The site on this target, a DUF952 domain-containing protein from Marinobacter, mixes aromatic and aliphatic side chains with charged groups and exposed backbone. A binder must cover the oily patches while satisfying the polar atoms beside them.

Target sequence: MEVRHLYRVISAKGWWKAHRSGVIEPCQADRRAGLMHLSTRDQVEAVAVQHFSASEFPVVVELDVDHFRDDLHWQAPTMSLPGGSPMLRGSCIDMGWVSGLHLLLFSEQNGNPRCTMKAERLDWVL

Starting minibinder, 65 residues: MSRREREERERRRRQRRLFKRFNELQIARAKAAIKENGSEDAKEILEMFKELYDEEDREELEEEQ

All structures and binding outcomes here are predictions from modeled complexes, not measurements. Each variant is compared with the reference, the best design so far. Residues are the binder's unless assigned to the target.

## Variant 1

Q: Do tryptophan in place of Gln15 and threonine in place of Leu52 help or harm binding?

A: They harm predicted binding greatly. Gln15, on the first helix, hydrogen-bonds to the target's backbone at Met95, Gly96 and Val98; tryptophan offers only packing. On the second helix, threonine hydrogen-bonds to target Trp16 but loses leucine's contact with target His19. Either loss could matter.

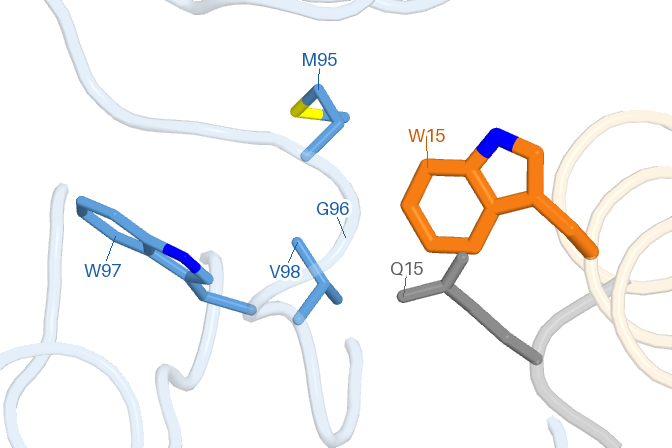
Tryptophan in place of Gln15 near target Met95 to Val98, with the old side chain gray, the new orange and target residues blue. Only one of the repeated predictions is pictured each time, with dashes for its possible hydrogen bonds; the text counts only contacts that most of the models share.

## Variant 2

Q: Do tyrosine in place of Gln15 and serine in place of Glu56 reduce affinity?

A: Yes, predicted affinity falls sharply. No reliable bound arrangement emerges, so new contacts are unknown. Gln15's backbone bonds and Glu56's bond to target His19 are both at stake.

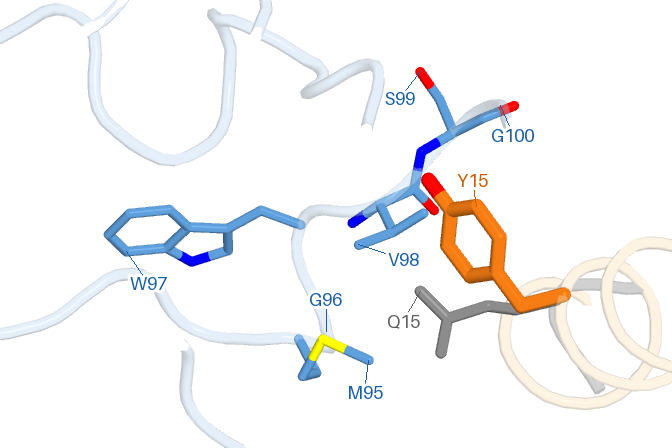
Tyrosine in place of Gln15, overlaid on the earlier pose, near target Met95 to Gly100.

## Variant 3

Q: What's the likely effect of valine in place of both Glu51 and Leu52?

A: Likely a loss in binding. Position 51 still only grazes the target, and Val52 keeps leucine's partners, target Trp16 and His19, though Arg29 slips off target Leu103. Contacts explain little; valine's low helix propensity may contribute.

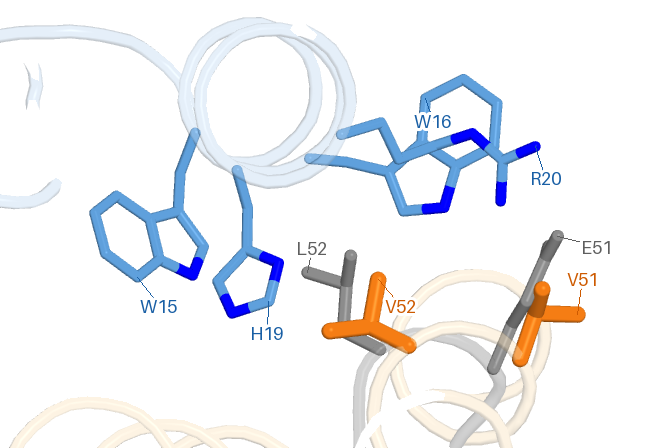
Valines in place of Glu51 and Leu52 near target Trp16, His19 and Arg20.

## Variant 4

Q: Do tyrosine in place of Leu18 and glutamine in place of Asp41 compromise binding?

A: No, the prediction roughly matches the reference, which stays. Tyr18 keeps leucine's packing, reaches target Trp124 and hydrogen-bonds to target Leu101's backbone. Gln41 adds hydrogen bonds to target Ser55. Gln15 loses one backbone bond, perhaps offsetting these gains.

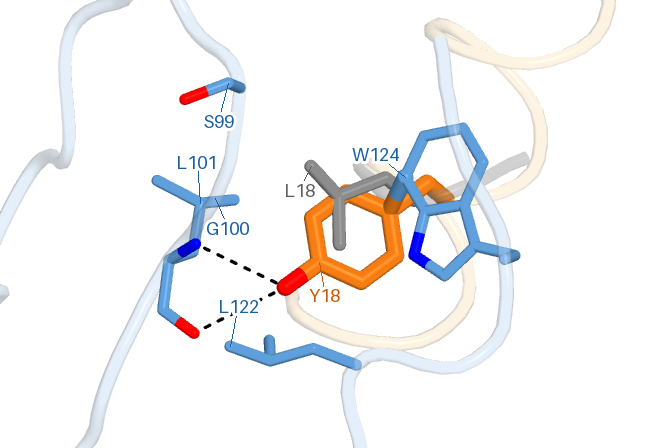
Tyrosine in place of Leu18 near target Gly100, Leu101 and Trp124.

## Variant 5

Q: Do tryptophan in place of Phe19 and tyrosine in place of Asp41 help or harm?

A: They harm predicted binding. Phe19 nestles among the target's Trp15, His19, Met95, Val98 and Leu101; tryptophan loses Val98, possibly fitting less well. Tyr41 touches more of the target than aspartate does, without a net benefit for the pair.

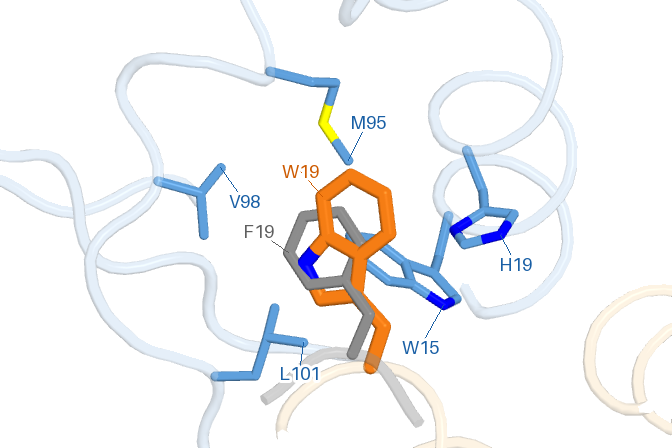
Tryptophan in place of Phe19 among target Trp15, His19, Met95, Val98 and Leu101.

## Variant 6

Q: Do lysine in place of Leu18 and glutamate in place of Leu52 reduce affinity?

A: No, predicted affinity seems steady, and the reference stays. The binder shifts, trading nonpolar packing for polar links: Lys18 bonds to target Val98's backbone, while Glu52 bonds to target His19 and forms a salt bridge with target Arg20.

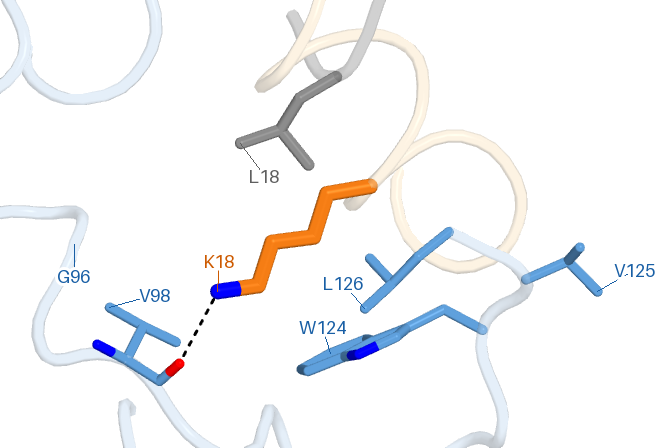
Lysine in place of Leu18 near target Val98 and Trp124, with the old binder overlaid on the new pose.

## Variant 7

Q: What's the likely effect of arginine in place of Ala30 and isoleucine in place of Leu52?

A: Likely a large loss, with no dependable pose. Arginine may crowd target Phe57, which alanine just brushes. Isoleucine, like threonine and valine, branches close to the backbone, a shape that may not suit position 52.

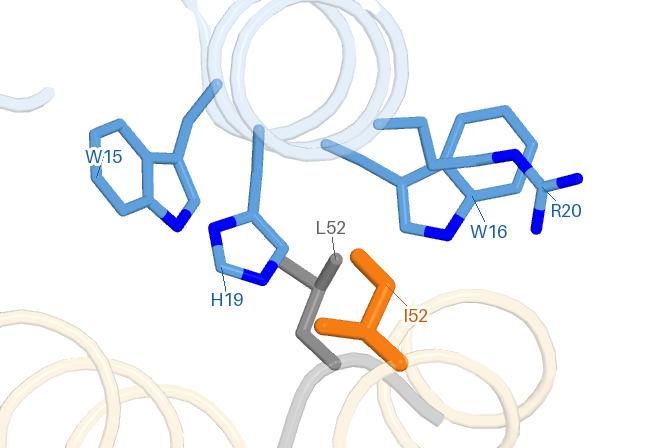
Isoleucine in place of Leu52 near target Trp16 and His19.

## Variant 8

Q: Do glycine in place of Glu44 and asparagine in place of Glu51 compromise binding?

A: Yes, in the prediction. Glu44's salt bridge with target Lys13 disappears, as does Glu51's faint contact. Both replacements may also weaken the helix.

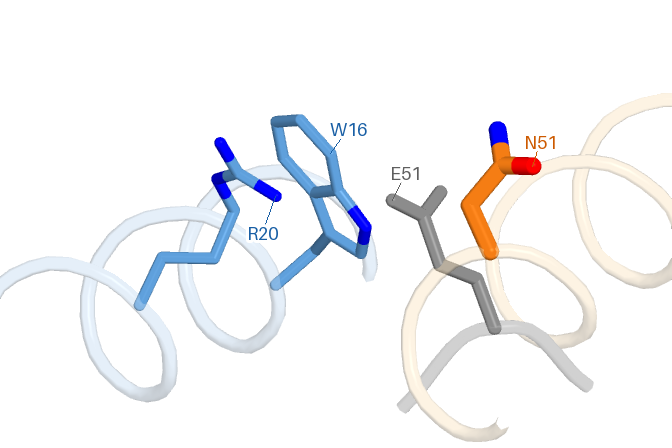
Asparagine in place of Glu51 near target Trp16 and Arg20.

## Variant 9

Q: Do isoleucine in place of Leu25 and histidine in place of Ala33 help or harm?

A: They help predicted binding, and this variant becomes the reference. Ile25 keeps target Leu103 and adds target Leu122. His33 rests against target Phe57, which alanine scarcely reaches, and Ala30 joins it. Broader coverage of nonpolar surface may explain their joint gain.

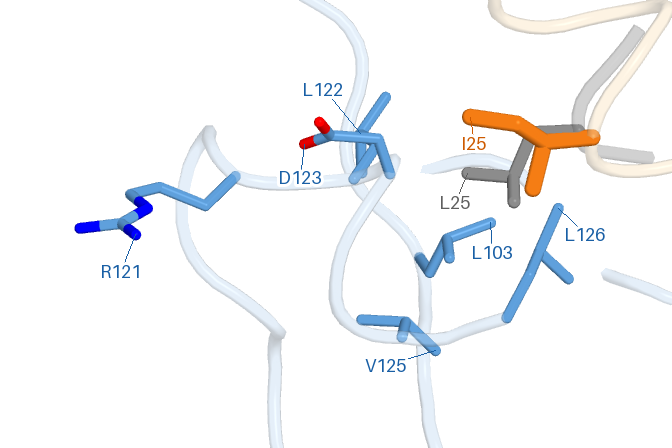
Isoleucine in place of Leu25 near target Leu103 and Leu122.

## Variant 10

Q: On this reference, do tyrosine in place of Leu18 and glutamine in place of Asp41 reduce affinity?

A: No, predicted affinity increases, and both mutations carry forward. Tyr18 repeats its earlier contacts and now also reaches target Leu122. Gln41 bonds to target Ser55, where aspartate has no lasting contact in this background, and His33 spreads onto target Ala54 and Ser55. The previously neutral pair apparently benefits from its new neighbors.

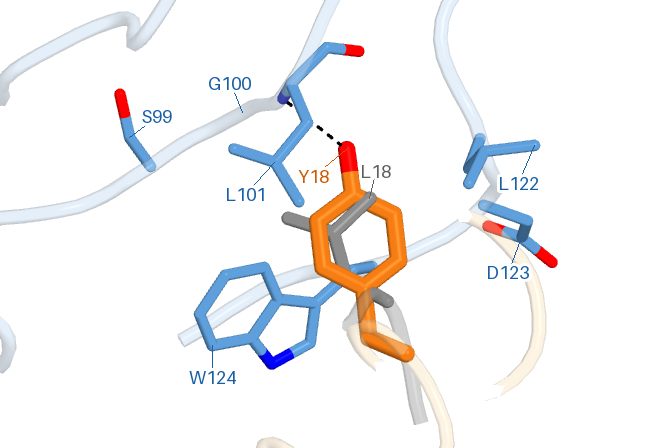
Tyrosine in place of Leu18 near target Leu101, Leu122 and Trp124.

## Variant 11

Q: What's the likely effect of alanine in place of Met48 and tyrosine in place of Phe49?

A: Likely a large loss in binding. Methionine spans target Lys13 and Trp16, whereas alanine reaches only Trp16. Tyr49 keeps target Ala12 and Trp15 but loses target Phe57 and Val59. Thinner packing along the second helix is a plausible cause.

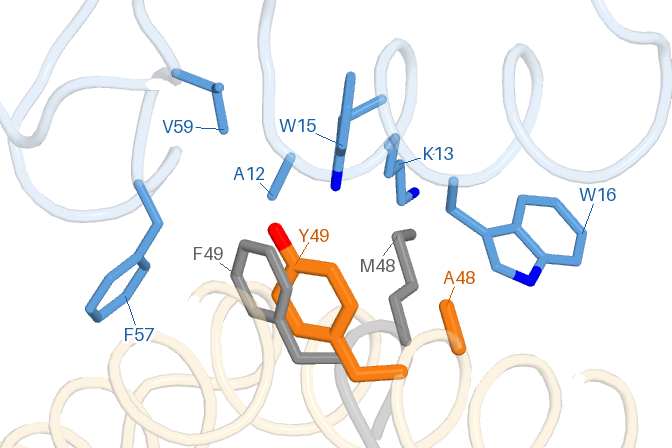
Alanine in place of Met48 and tyrosine in place of Phe49 near target Lys13, Trp15, Trp16 and Phe57.

## Variant 12

Q: Do lysine in place of Gln15 and alanine in place of Met48 compromise binding?

A: Yes, severely, by prediction. Lys15 bonds to more of the target's backbone around Met95 than glutamine now does, but leaves target Trp124. Ala48 again loses target Lys13, which casts suspicion on it without isolating it.

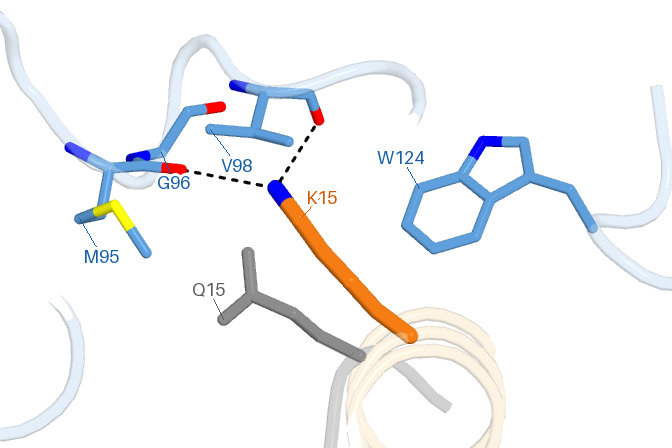
Lysine in place of Gln15 near target Met95, Gly96, Val98 and Trp124.

## Variant 13

Q: Does tyrosine in place of both Phe19 and Phe49 help or harm?

A: Neither, really, in the prediction, so the reference stays. Both rings keep most partners. Tyr19 loses target Trp124, while Tyr49 trades packing on target Phe57 for a bond to its backbone. This tolerance points further toward Ala48 as variant 11's problem.

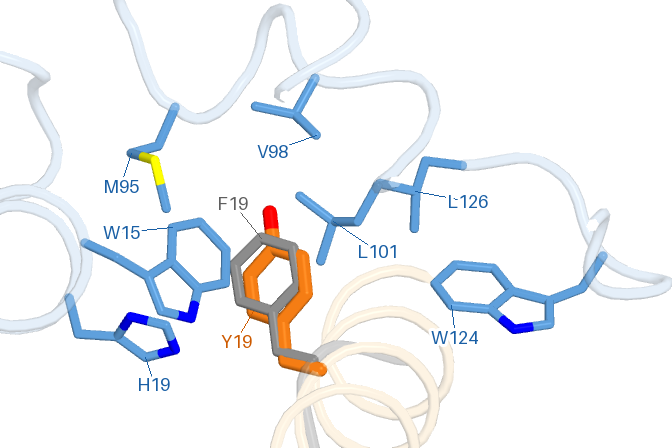
Tyrosine in place of Phe19 near target Trp15, His19, Met95 and Trp124.

## Variant 14

Q: Do leucine in place of Arg29 and glutamine in place of Ala42 reduce affinity?

A: Yes, predicted affinity drops steeply. Arginine lies across target Phe57 and Leu103 and bonds to target Leu104's backbone; leucine keeps only Leu103. The bulkier Gln42 presses on target Phe57, perhaps dislodging His33 and Gln41, which both lose contacts with target Ser55.

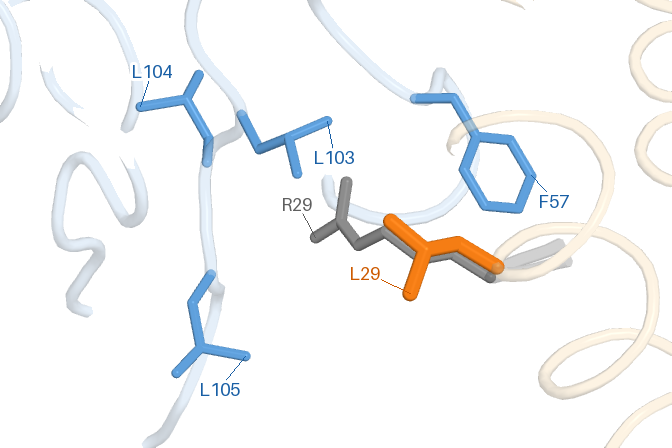
Leucine in place of Arg29 near target Phe57, Leu103 and Leu104.

## Variant 15

Q: What's the likely effect of glutamine in place of Phe22 and alanine in place of Met48?

A: Likely a large loss, and no convincing complex forms. Phe22 covers the target's Trp15, Val59, Leu101 and Leu103, an oily patch that should suit an amide poorly. Ala48 may share the blame.

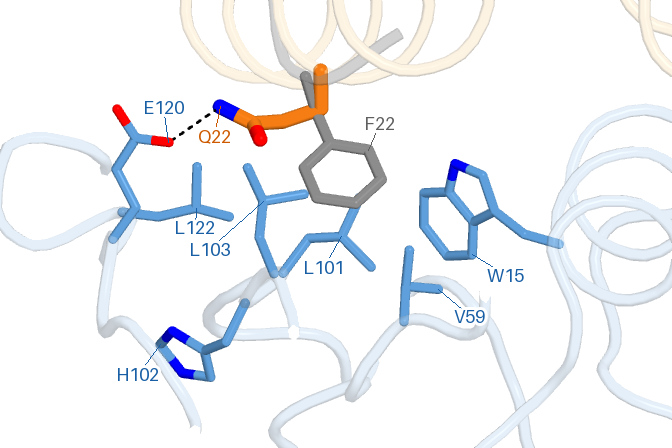
Glutamine in place of Phe22 near target Trp15, Val59, Leu101 and Leu103.

## Variant 16

Q: Do tyrosine in place of Phe19 and aspartate in place of Glu55 compromise binding?

A: Yes, predicted binding suffers greatly. Tyr19 again loses target Trp124, and Asp55 gives up a glancing contact with target Arg20. These small changes hardly explain the drop. Since variant 13 tolerates Tyr19, aspartate's poorer helix propensity is one possibility.

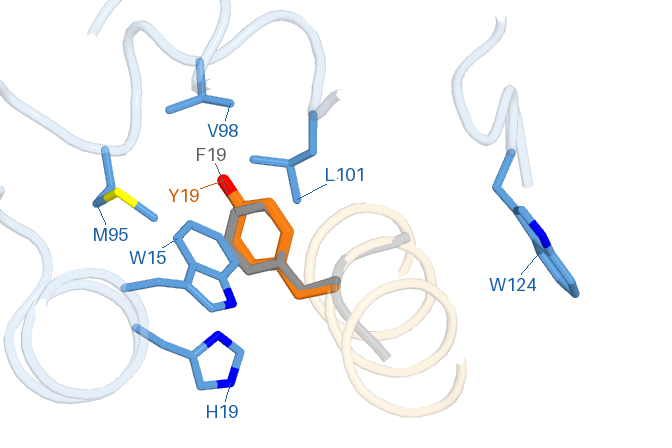
Tyrosine in place of Phe19 near target Trp15, His19, Leu101 and Trp124.

## The final design

Variant 10 is the overall best, carrying Tyr18, Ile25, His33 and Gln41. It is predicted to bind far better than the start, with a confidently modeled interface.

Final sequence: MSRREREERERRRRQRRYFKRFNEIQIARAKAHIKENGSEQAKEILEMFKELYDEEDREELEEEQ

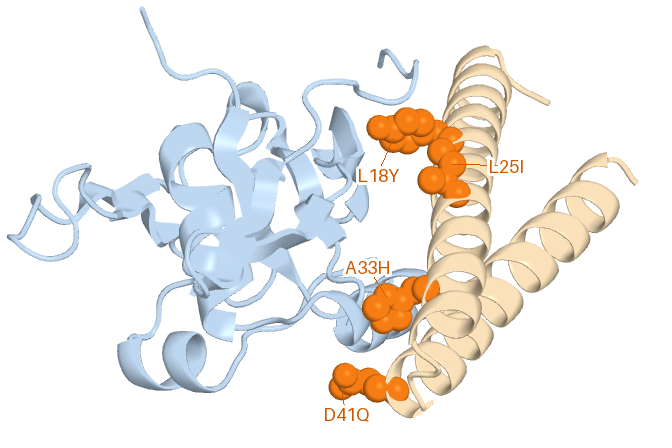
The final complex, with the target pale blue, the binder pale orange and the changed side chains as orange spheres.

## What this target wants

The predictions favor a nonpolar core: phenylalanines at 19, 22 and 49 around target Trp15, with Met48 and Leu52 against target Trp16. Tyrosines at 19 and 49 are tolerated together. At the edges, they favor Tyr18 and Ile25 near target Leu101 and Leu103, and His33 and Gln41 beside target Phe57 and Ser55. Gln15, Tyr18 and Arg29 supply hydrogen bonds to the target's backbone.

Every mutation is tested in a pair, so individual blame remains uncertain. With that limit, the predictions argue against aromatics at 15, tryptophan at 19, glutamine at 22, leucine at 29, alanine at 48, threonine, valine or isoleucine at 52, and poor helix formers along the second helix.